Researcher: The target is an HNH domain-containing protein from Corynebacterium.

Target sequence: MGRRKKMPVEVARVVGDRAAGRCEAMVFPVCTGGAEQLHHRKYRSRGGEHTVTNLVFICKACHDWAHAHPKESAEIGLSVHTWQEPGEVPVAYRGRPAVLDDAGGVTYSIMEG

Starting antibody Fv, with heavy (H:) and light (L:) chains each numbered sequentially: VH: QVQLQESGPGLVKPSETLSLTCTVSGFDISDISVHWVRQAPGKGLEWLGVILPKGFTVYNTPFTSRLTISVDTSKNQFSLKLSSVTAADTAVYYCARRESGGFQHWGQGTLVTVSS VL: EIVLTQSPDFQSVTPKEKVTITCRASQSVGTNLHWYQQKPDQSPKLLIKHASTLMSGIPSRFSGSGSGTDFTLTINSLEAEDAATYYCQQSYRRIKTFGQGTKLEIK

Modelled complex:
């Protein structure tokens, strides 16, 4: 288990560019708007890695909410079960269900070809 | 532990719809994703698509008009339907699941022959 | 679509020799490239994930390297049981693709 691995600079850069300074969760009504903290959707303690699909850049309020509400967080994809691939679990991305990819892409469900 | 098993008709006539199922054991199927991959005889692997939790689907571009991937939680099964088949759709069809990035888990595959 | 082109398509090899198979991606895939072995009438078997991480139970004679667009699978001392077809596969985008395959045979 890679418990002590440092955040790769390139991963942090891609996630930062995707967020563009705005909270990627926007949990109503707690969100304060800014991208402040990198949140691992699959927790490091559960084998979560430093990948673009496992990370969302969110405000402190949304981050605290996600930790305080584990069931609701799992339902909207802010947290991810140990048996799931983060890139294959839809997340409520700024209020809209979306799937993330490792290139920094965001794909919304109603946009299927 | 994780087991995937494909089943289907073996023979399908041209212009008809190919229909397959994938049975998955060891997980709540509402929480997992199943990919479909096929391989024409003597040819390489071709990714078809995936169904994600909450019914999200992604299809490989050539198949967007003909392919439907779905889940039936009451039967603990994933399904693939490919409409308007031709001889080019003759292949071994696999269901597969990713674990930590790669396709770690594969079914045994099922051969579907498209022939009159 | 990300096209993966493997080289060579086919190679006849002598046991104990070093074998190198390449995979070139049409655009960068970072390290999101995986290698599979497939023997006749069997399902593919994951050998290496994320370009270089050897899967549990895979012999140490297998190794992978590369990032971006150029990747290599190496079998350092070929065994007879390694006769198979090898595929690379990318997971960088939501549509996954495989290379066309490289078939290895024993001389």

Modeller: All structures and binding effects here are computed from modelled interfaces, not measured.

Researcher: What does H:D31E + L:Y92F do in the first round?

Modeller: The pair is expected to enhance affinity and becomes the incumbent. In CDR-H1, H:Glu31 keeps the backbone hydrogen bond to target Gln84 and adds a bond to Trp83, perhaps through its longer reach. In CDR-L3, L:Phe92 rests against target Asp102 and Ala103 as the tyrosine did. Neither mutation can be credited alone.

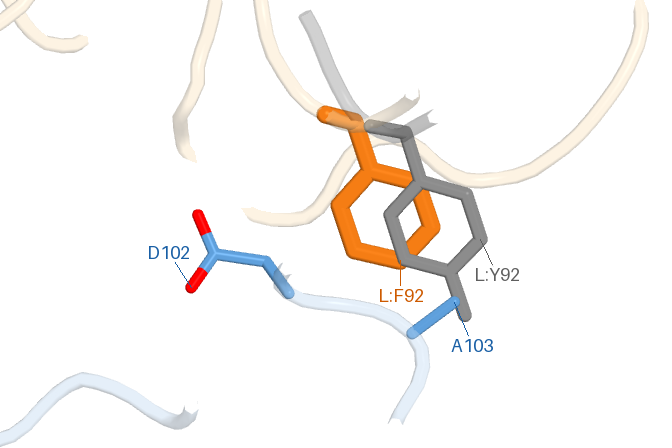
L:Y92F, with the old side chain gray, the new one orange, and target Asp102 and Ala103 blue. Throughout, dashed lines are the polar contacts of just the one model drawn; the text goes by what most predictions agree on, which may be fewer bonds.

Researcher: What about H:I32P, also in CDR-H1?

Modeller: It is predicted to be neutral, so the incumbent stays. The isoleucine only grazes target Trp83, and proline makes no lasting contact. Neighbouring H:Glu31 loses its bonds to target Trp83 and Gln84, at no evident cost.

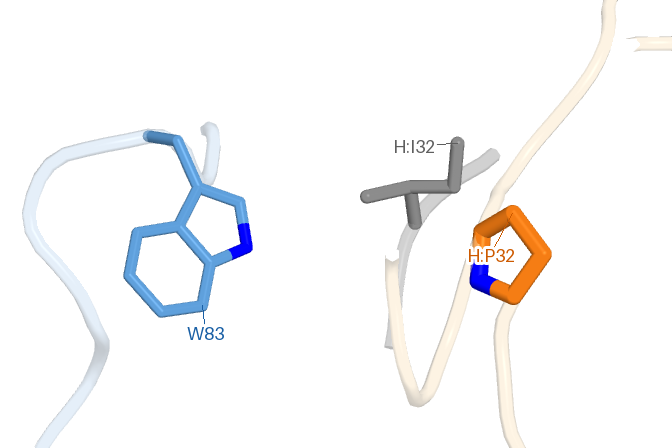
H:I32P beside target Trp83.

Researcher: And L:R94G in CDR-L3?

Modeller: Predicted affinity is about the same, and the mutation is dropped. Arginine's salt bridge to target Glu112 gives way to a faint touch on Asp101, while L:His50 gains a hydrogen bond to target Glu49. The bridge appears dispensable.

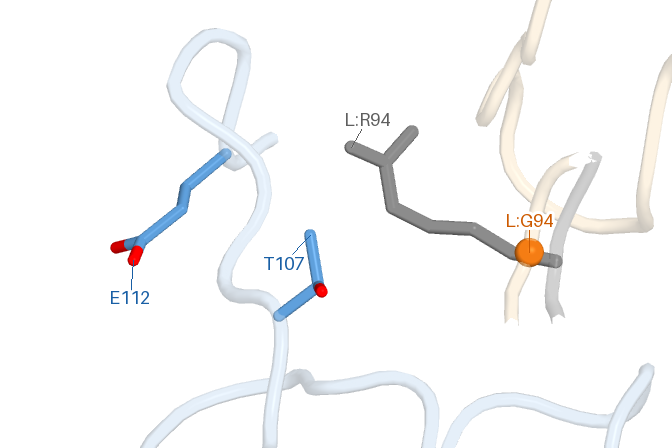
L:R94G with target Thr107 and Glu112.

Researcher: How does H:T57I + H:Y59K + L:H50K fare?

Modeller: It is an equivalent predicted binder and is not kept. Both CDR-H2 positions have little or no target contact before or after. In CDR-L2, L:Lys50 turns a slight contact with target Glu49 into a salt bridge, but H:Ser33 loses its hydrogen bond to target Glu88.

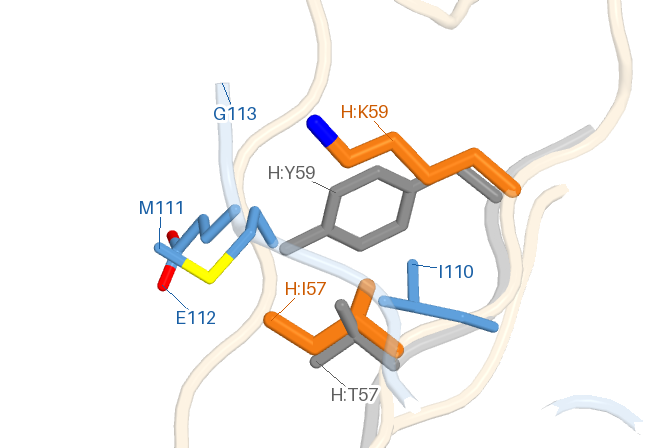
H:T57I + H:Y59K with target Ile110, Met111 and Glu112.

Researcher: What comes of H:K54W + H:F56W + H:Y59L, all in CDR-H2?

Modeller: They are expected to reduce affinity and are discarded. H:Trp54 trades lysine's hydrogen bond to the target Glu75 backbone for wider nonpolar packing. H:Trp56 still covers target Pro97, Val99 and Tyr108 but loses phenylalanine's contact with Pro90, and H:Leu59 stays clear of the target. Extra bulk does not seem to improve the fit.

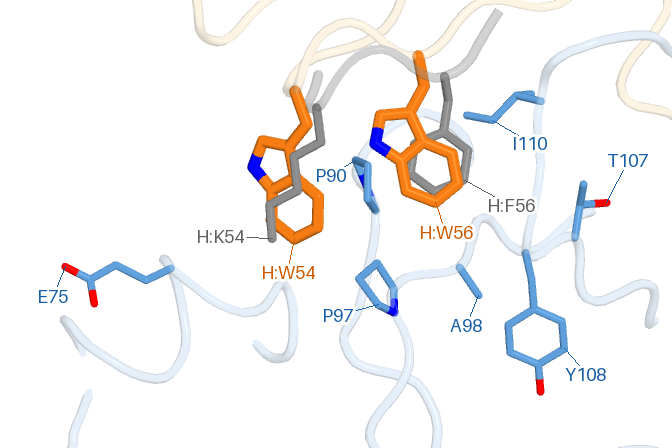
H:K54W + H:F56W with target residues including Glu75, Pro90, Pro97 and Tyr108.

Researcher: And H:T57W + H:R98Y + H:G101R?

Modeller: This round is predicted to be neutral, leaving the incumbent in place. In CDR-H3, H:Tyr98 still lies against target Glu85 and Glu88 but lacks arginine's salt bridges to them. H:Arg101 exchanges a backbone bond to target Glu85 for a salt bridge to Asp102, which may compensate. H:Trp57 hardly reaches the target.

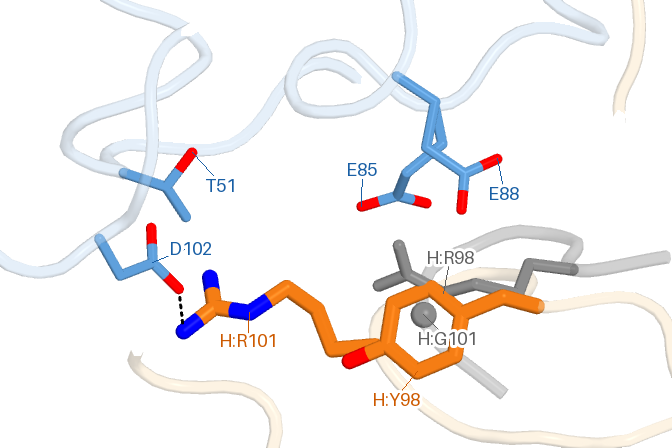
H:R98Y + H:G101R with target Glu85, Glu88 and Asp102.

Researcher: What happens with H:K54L + H:F56I?

Modeller: That gives a poorer predicted binder, which is set aside. H:Leu54 gives up the bond to target Glu75, though it gains contacts with Pro97 and Ser109. H:Ile56 keeps target Pro90 and Val99 but no longer reaches Pro97 or Tyr108. A flat ring may span this patch better than a branched chain, although either mutation could be responsible.

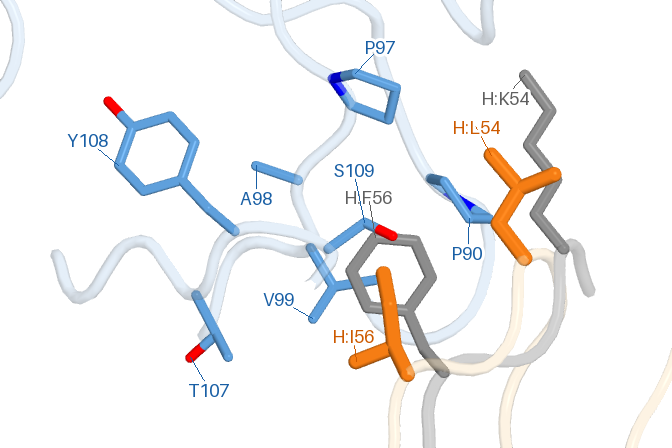
H:K54L + H:F56I with target residues including Pro90, Pro97, Val99 and Ser109.

Researcher: What about H:E31L + H:H35R in CDR-H1?

Modeller: The pair is predicted to be strongly deleterious and is rejected. In the incumbent, H:Glu31 hydrogen-bonds to target Trp83 and Gln84, and H:His35 to target Glu88. The mutant cannot be placed reliably, so its contacts are unknown. Arginine may be too long to replace that histidine, but this is conjecture.

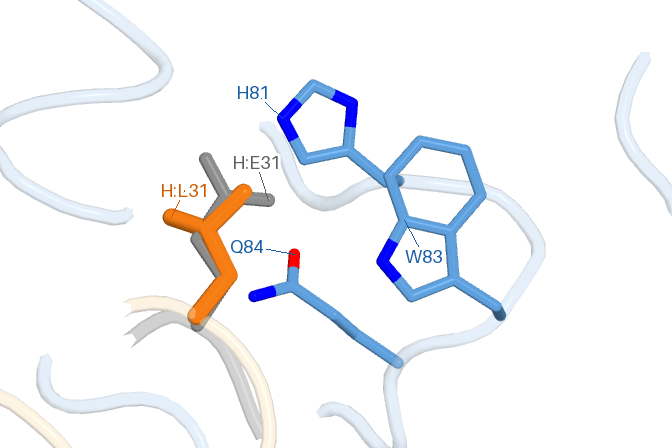
H:E31L with target His81, Trp83 and Gln84.

Researcher: And H:I32L + H:S100H + L:N32G?

Modeller: Affinity is expected to hold steady, and the incumbent remains. H:His100 retains serine's bond to target Glu85, which runs through the binder's backbone. H:Leu32 has no stable contact, and L:Gly32 in CDR-L1 loses the hydrogen bond to target Asp102. Bonds from H:Glu31 to target Trp83 and H:Ser33 to target Glu88 also go; the contacts do not explain why this costs so little.

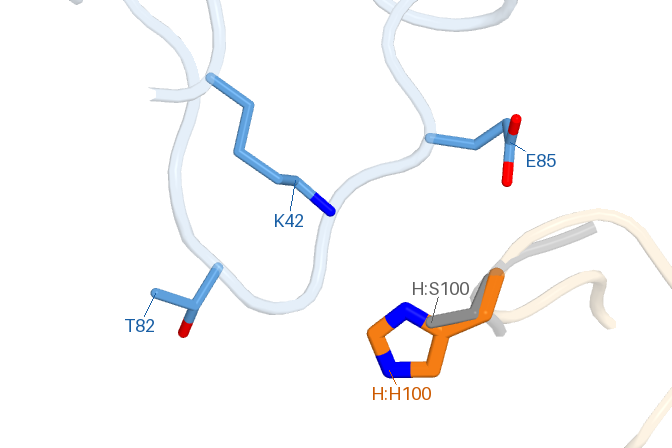
H:S100H with target Lys42, Thr82 and Glu85.

Researcher: What does H:R98H do alone?

Modeller: It is predicted to be neutral and is not adopted. Histidine replaces the salt bridges to target Glu85 and Glu88 with a hydrogen bond to Glu88, against which it still packs. As with tyrosine, this suggests that a full positive charge is not essential here.

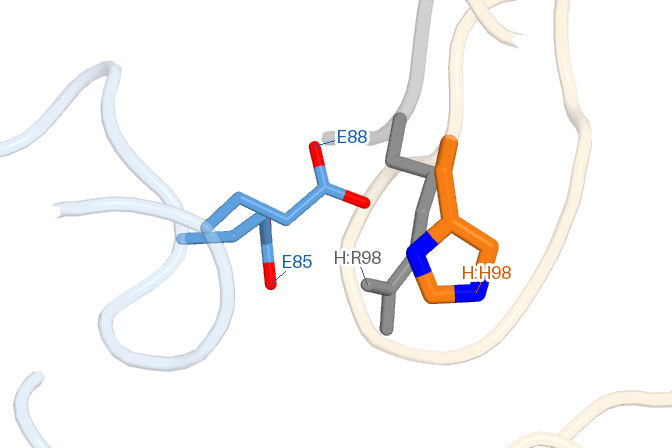
H:R98H with target Glu85 and Glu88.

Researcher: How about H:S33Y + H:F56E?

Modeller: These are expected to reduce affinity, so the incumbent stands. H:Tyr33 leans on target Glu88 where serine hydrogen-bonded to it. H:Glu56 loses the ring's packing and merely brushes target Thr107, the antibody shifts, and H:Leu52 leaves target Val99. A carboxylate probably suits this largely nonpolar patch poorly, though its effect is not isolated.

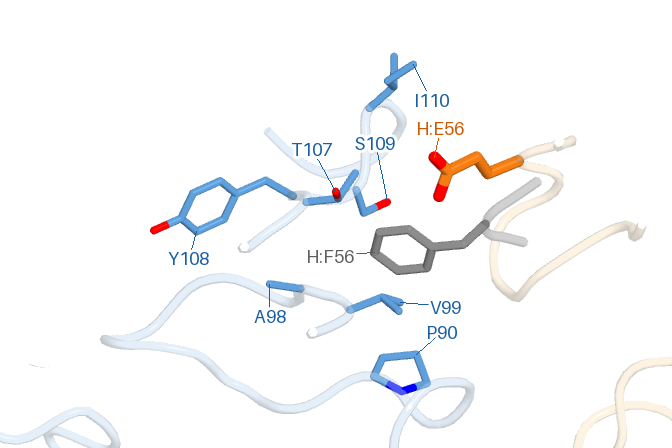
H:F56E with target residues including Pro90, Val99, Thr107 and Tyr108.

Researcher: And H:G101L + L:I95L?

Modeller: The result is a comparable predicted binder, not carried forward. H:Leu101 preserves glycine's backbone bond to target Glu85, and neither L:Ile95 nor its replacement consistently meets the target.

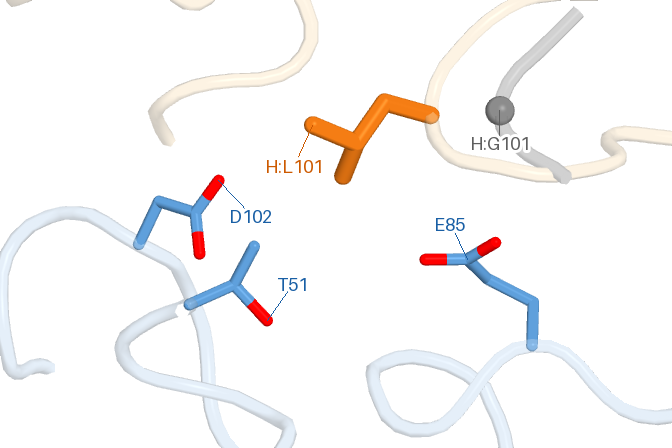
H:G101L with target Thr51, Glu85 and Asp102.

Researcher: What about L:R94I?

Modeller: It is expected to enhance affinity greatly and becomes the incumbent. Instead of bridging to target Glu112, L:Ile94 packs against target Val99 and Thr107. H:Glu31 and H:Ile32 also settle against target Trp83, and H:His35 against target Glu88, although some other heavy-chain contacts lapse. Since glycine here is neutral, the gain probably comes from adding nonpolar packing rather than removing arginine.

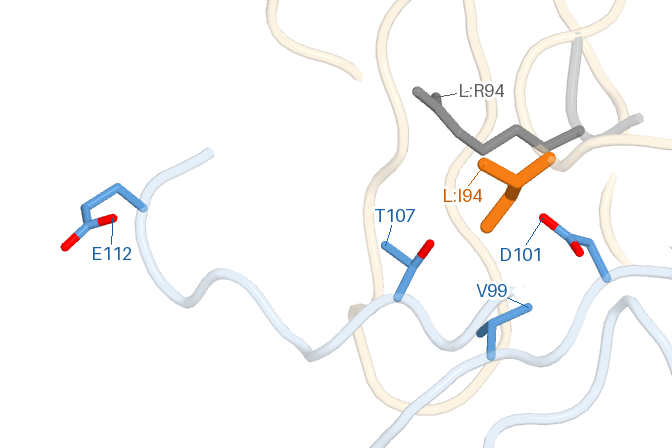
L:R94I with target Val99, Asp101, Thr107 and Glu112.

Researcher: How does H:L52A + H:K54R + H:V58I fare in CDR-H2?

Modeller: It is predicted to be deleterious and is dropped. H:Leu52 lies against target Glu88 and Val99, whereas alanine meets only Pro90. H:Arg54 gains hydrogen bonds to the target backbone at Glu75 and Pro90, and H:Ile58 just skims target Thr107.

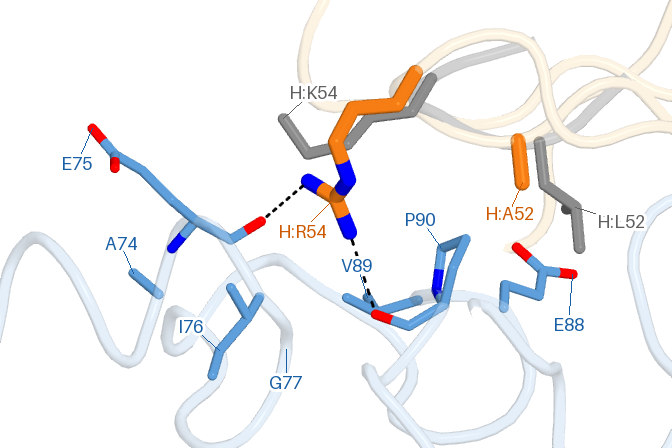
H:L52A + H:K54R with target residues including Glu75, Glu88 and Pro90.

Researcher: And H:L52A by itself?

Modeller: It too is a poorer predicted binder than the incumbent, so leucine stays. The same packing disappears, and new contacts between H:Ser33 and target Glu88 do not make up for it. Alanine seems too short to fill this space, which could account for the previous round as well.

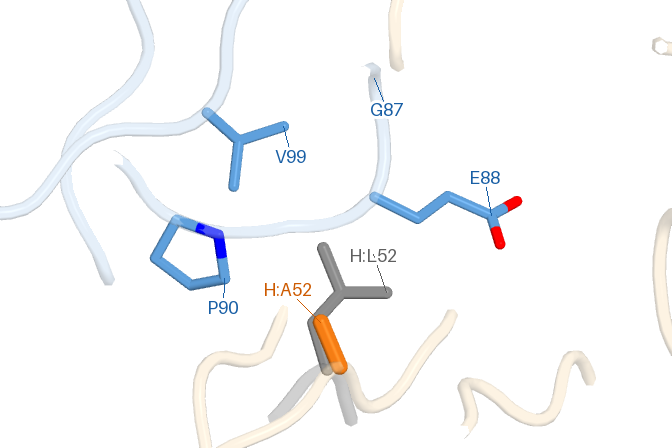
H:L52A with target Gly87, Glu88, Pro90 and Val99.

Researcher: What comes of H:R98Y + L:F92L + L:R93T?

Modeller: The set is expected to reduce affinity and is not retained. H:Tyr98 loses the salt bridge to target Glu88, and L:Thr93 only grazes target Ala103, where arginine packed. L:Leu92 preserves phenylalanine's contacts. Because H:R98Y also appears in a neutral round, it cannot simply take the blame.

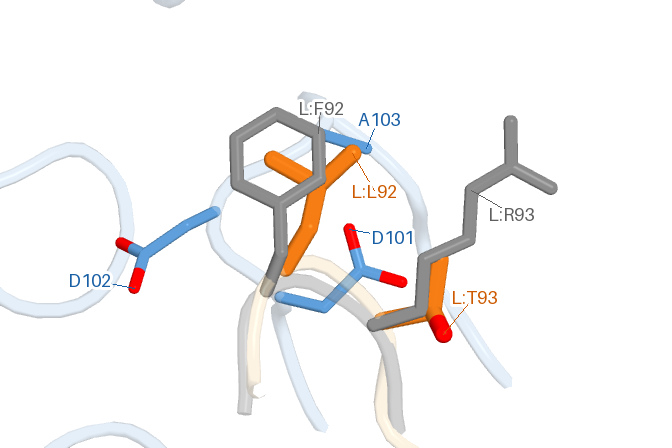
L:F92L + L:R93T with target Asp101, Asp102 and Ala103.

Researcher: And H:V58I + H:G102P + L:F92H?

Modeller: This combination is predicted to be beneficial and becomes the incumbent. L:His92 keeps the packing and backbone-to-backbone bonds with target Asp102 and Ala103, while neither heavy-chain position steadily touches the target before or after. L:Ile94 gains a backbone bond to target Asp101, and L:Asn32 switches from bonding to packing at target Asp102. Proline might stiffen CDR-H3, but the contacts single out no cause.

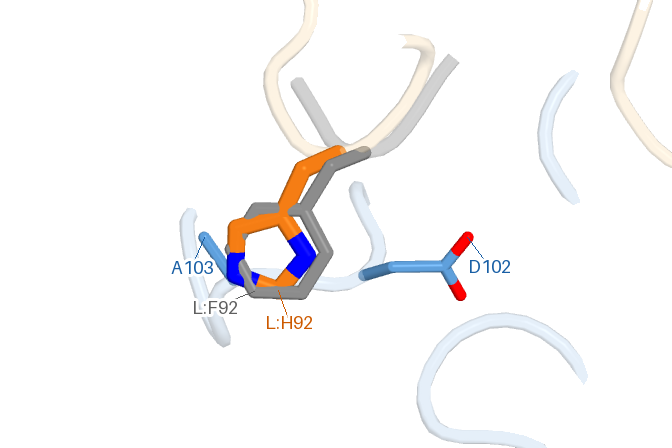
L:F92H with target Asp102 and Ala103.

Researcher: Which design is best overall?

Modeller: That incumbent, a far better predicted binder than the start. It carries H:D31E + H:V58I + H:G102P + L:Y92H + L:R94I.

Final sequence: VH: QVQLQESGPGLVKPSETLSLTCTVSGFDISEISVHWVRQAPGKGLEWLGVILPKGFTIYNTPFTSRLTISVDTSKNQFSLKLSSVTAADTAVYYCARRESGPFQHWGQGTLVTVSS VL: EIVLTQSPDFQSVTPKEKVTITCRASQSVGTNLHWYQQKPDQSPKLLIKHASTLMSGIPSRFSGSGSGTDFTLTINSLEAEDAATYYCQQSHRIIKTFGQGTKLEIK

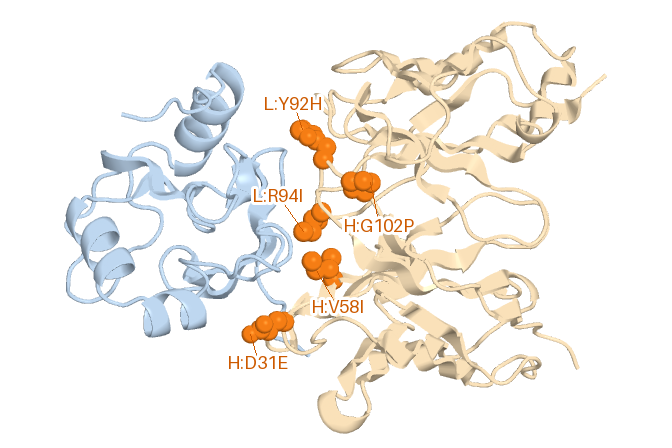
The final complex, with the target pale blue, the binder pale orange and side chains that differ from the start as orange spheres.

Researcher: What does this target want from a binder?

Modeller: The predictions favor nonpolar side chains around target Pro90 and Val99. The clearest evidence is for L:Ile94 and H:Leu52, each supported by a single mutation. H:Phe56 spreads over the same patch, and every design replacing it is a poorer predicted binder, though always with other mutations present.

Around that patch they favor polar partners: H:Glu31 at target Trp83 and Gln84, and H:His35 with H:Arg98 at target Glu88, although histidine can stand in for that arginine. H:Ser100 and L:His92 bond through their backbones and appear to accept different side chains.

They argue against shrinking H:Leu52, putting charge or extra bulk in place of H:Phe56, and combining H:E31L + H:H35R. Designs adding salt bridges to target Glu49 or Asp102 show no net predicted gain, so nonpolar fit around Val99 deserves attention first.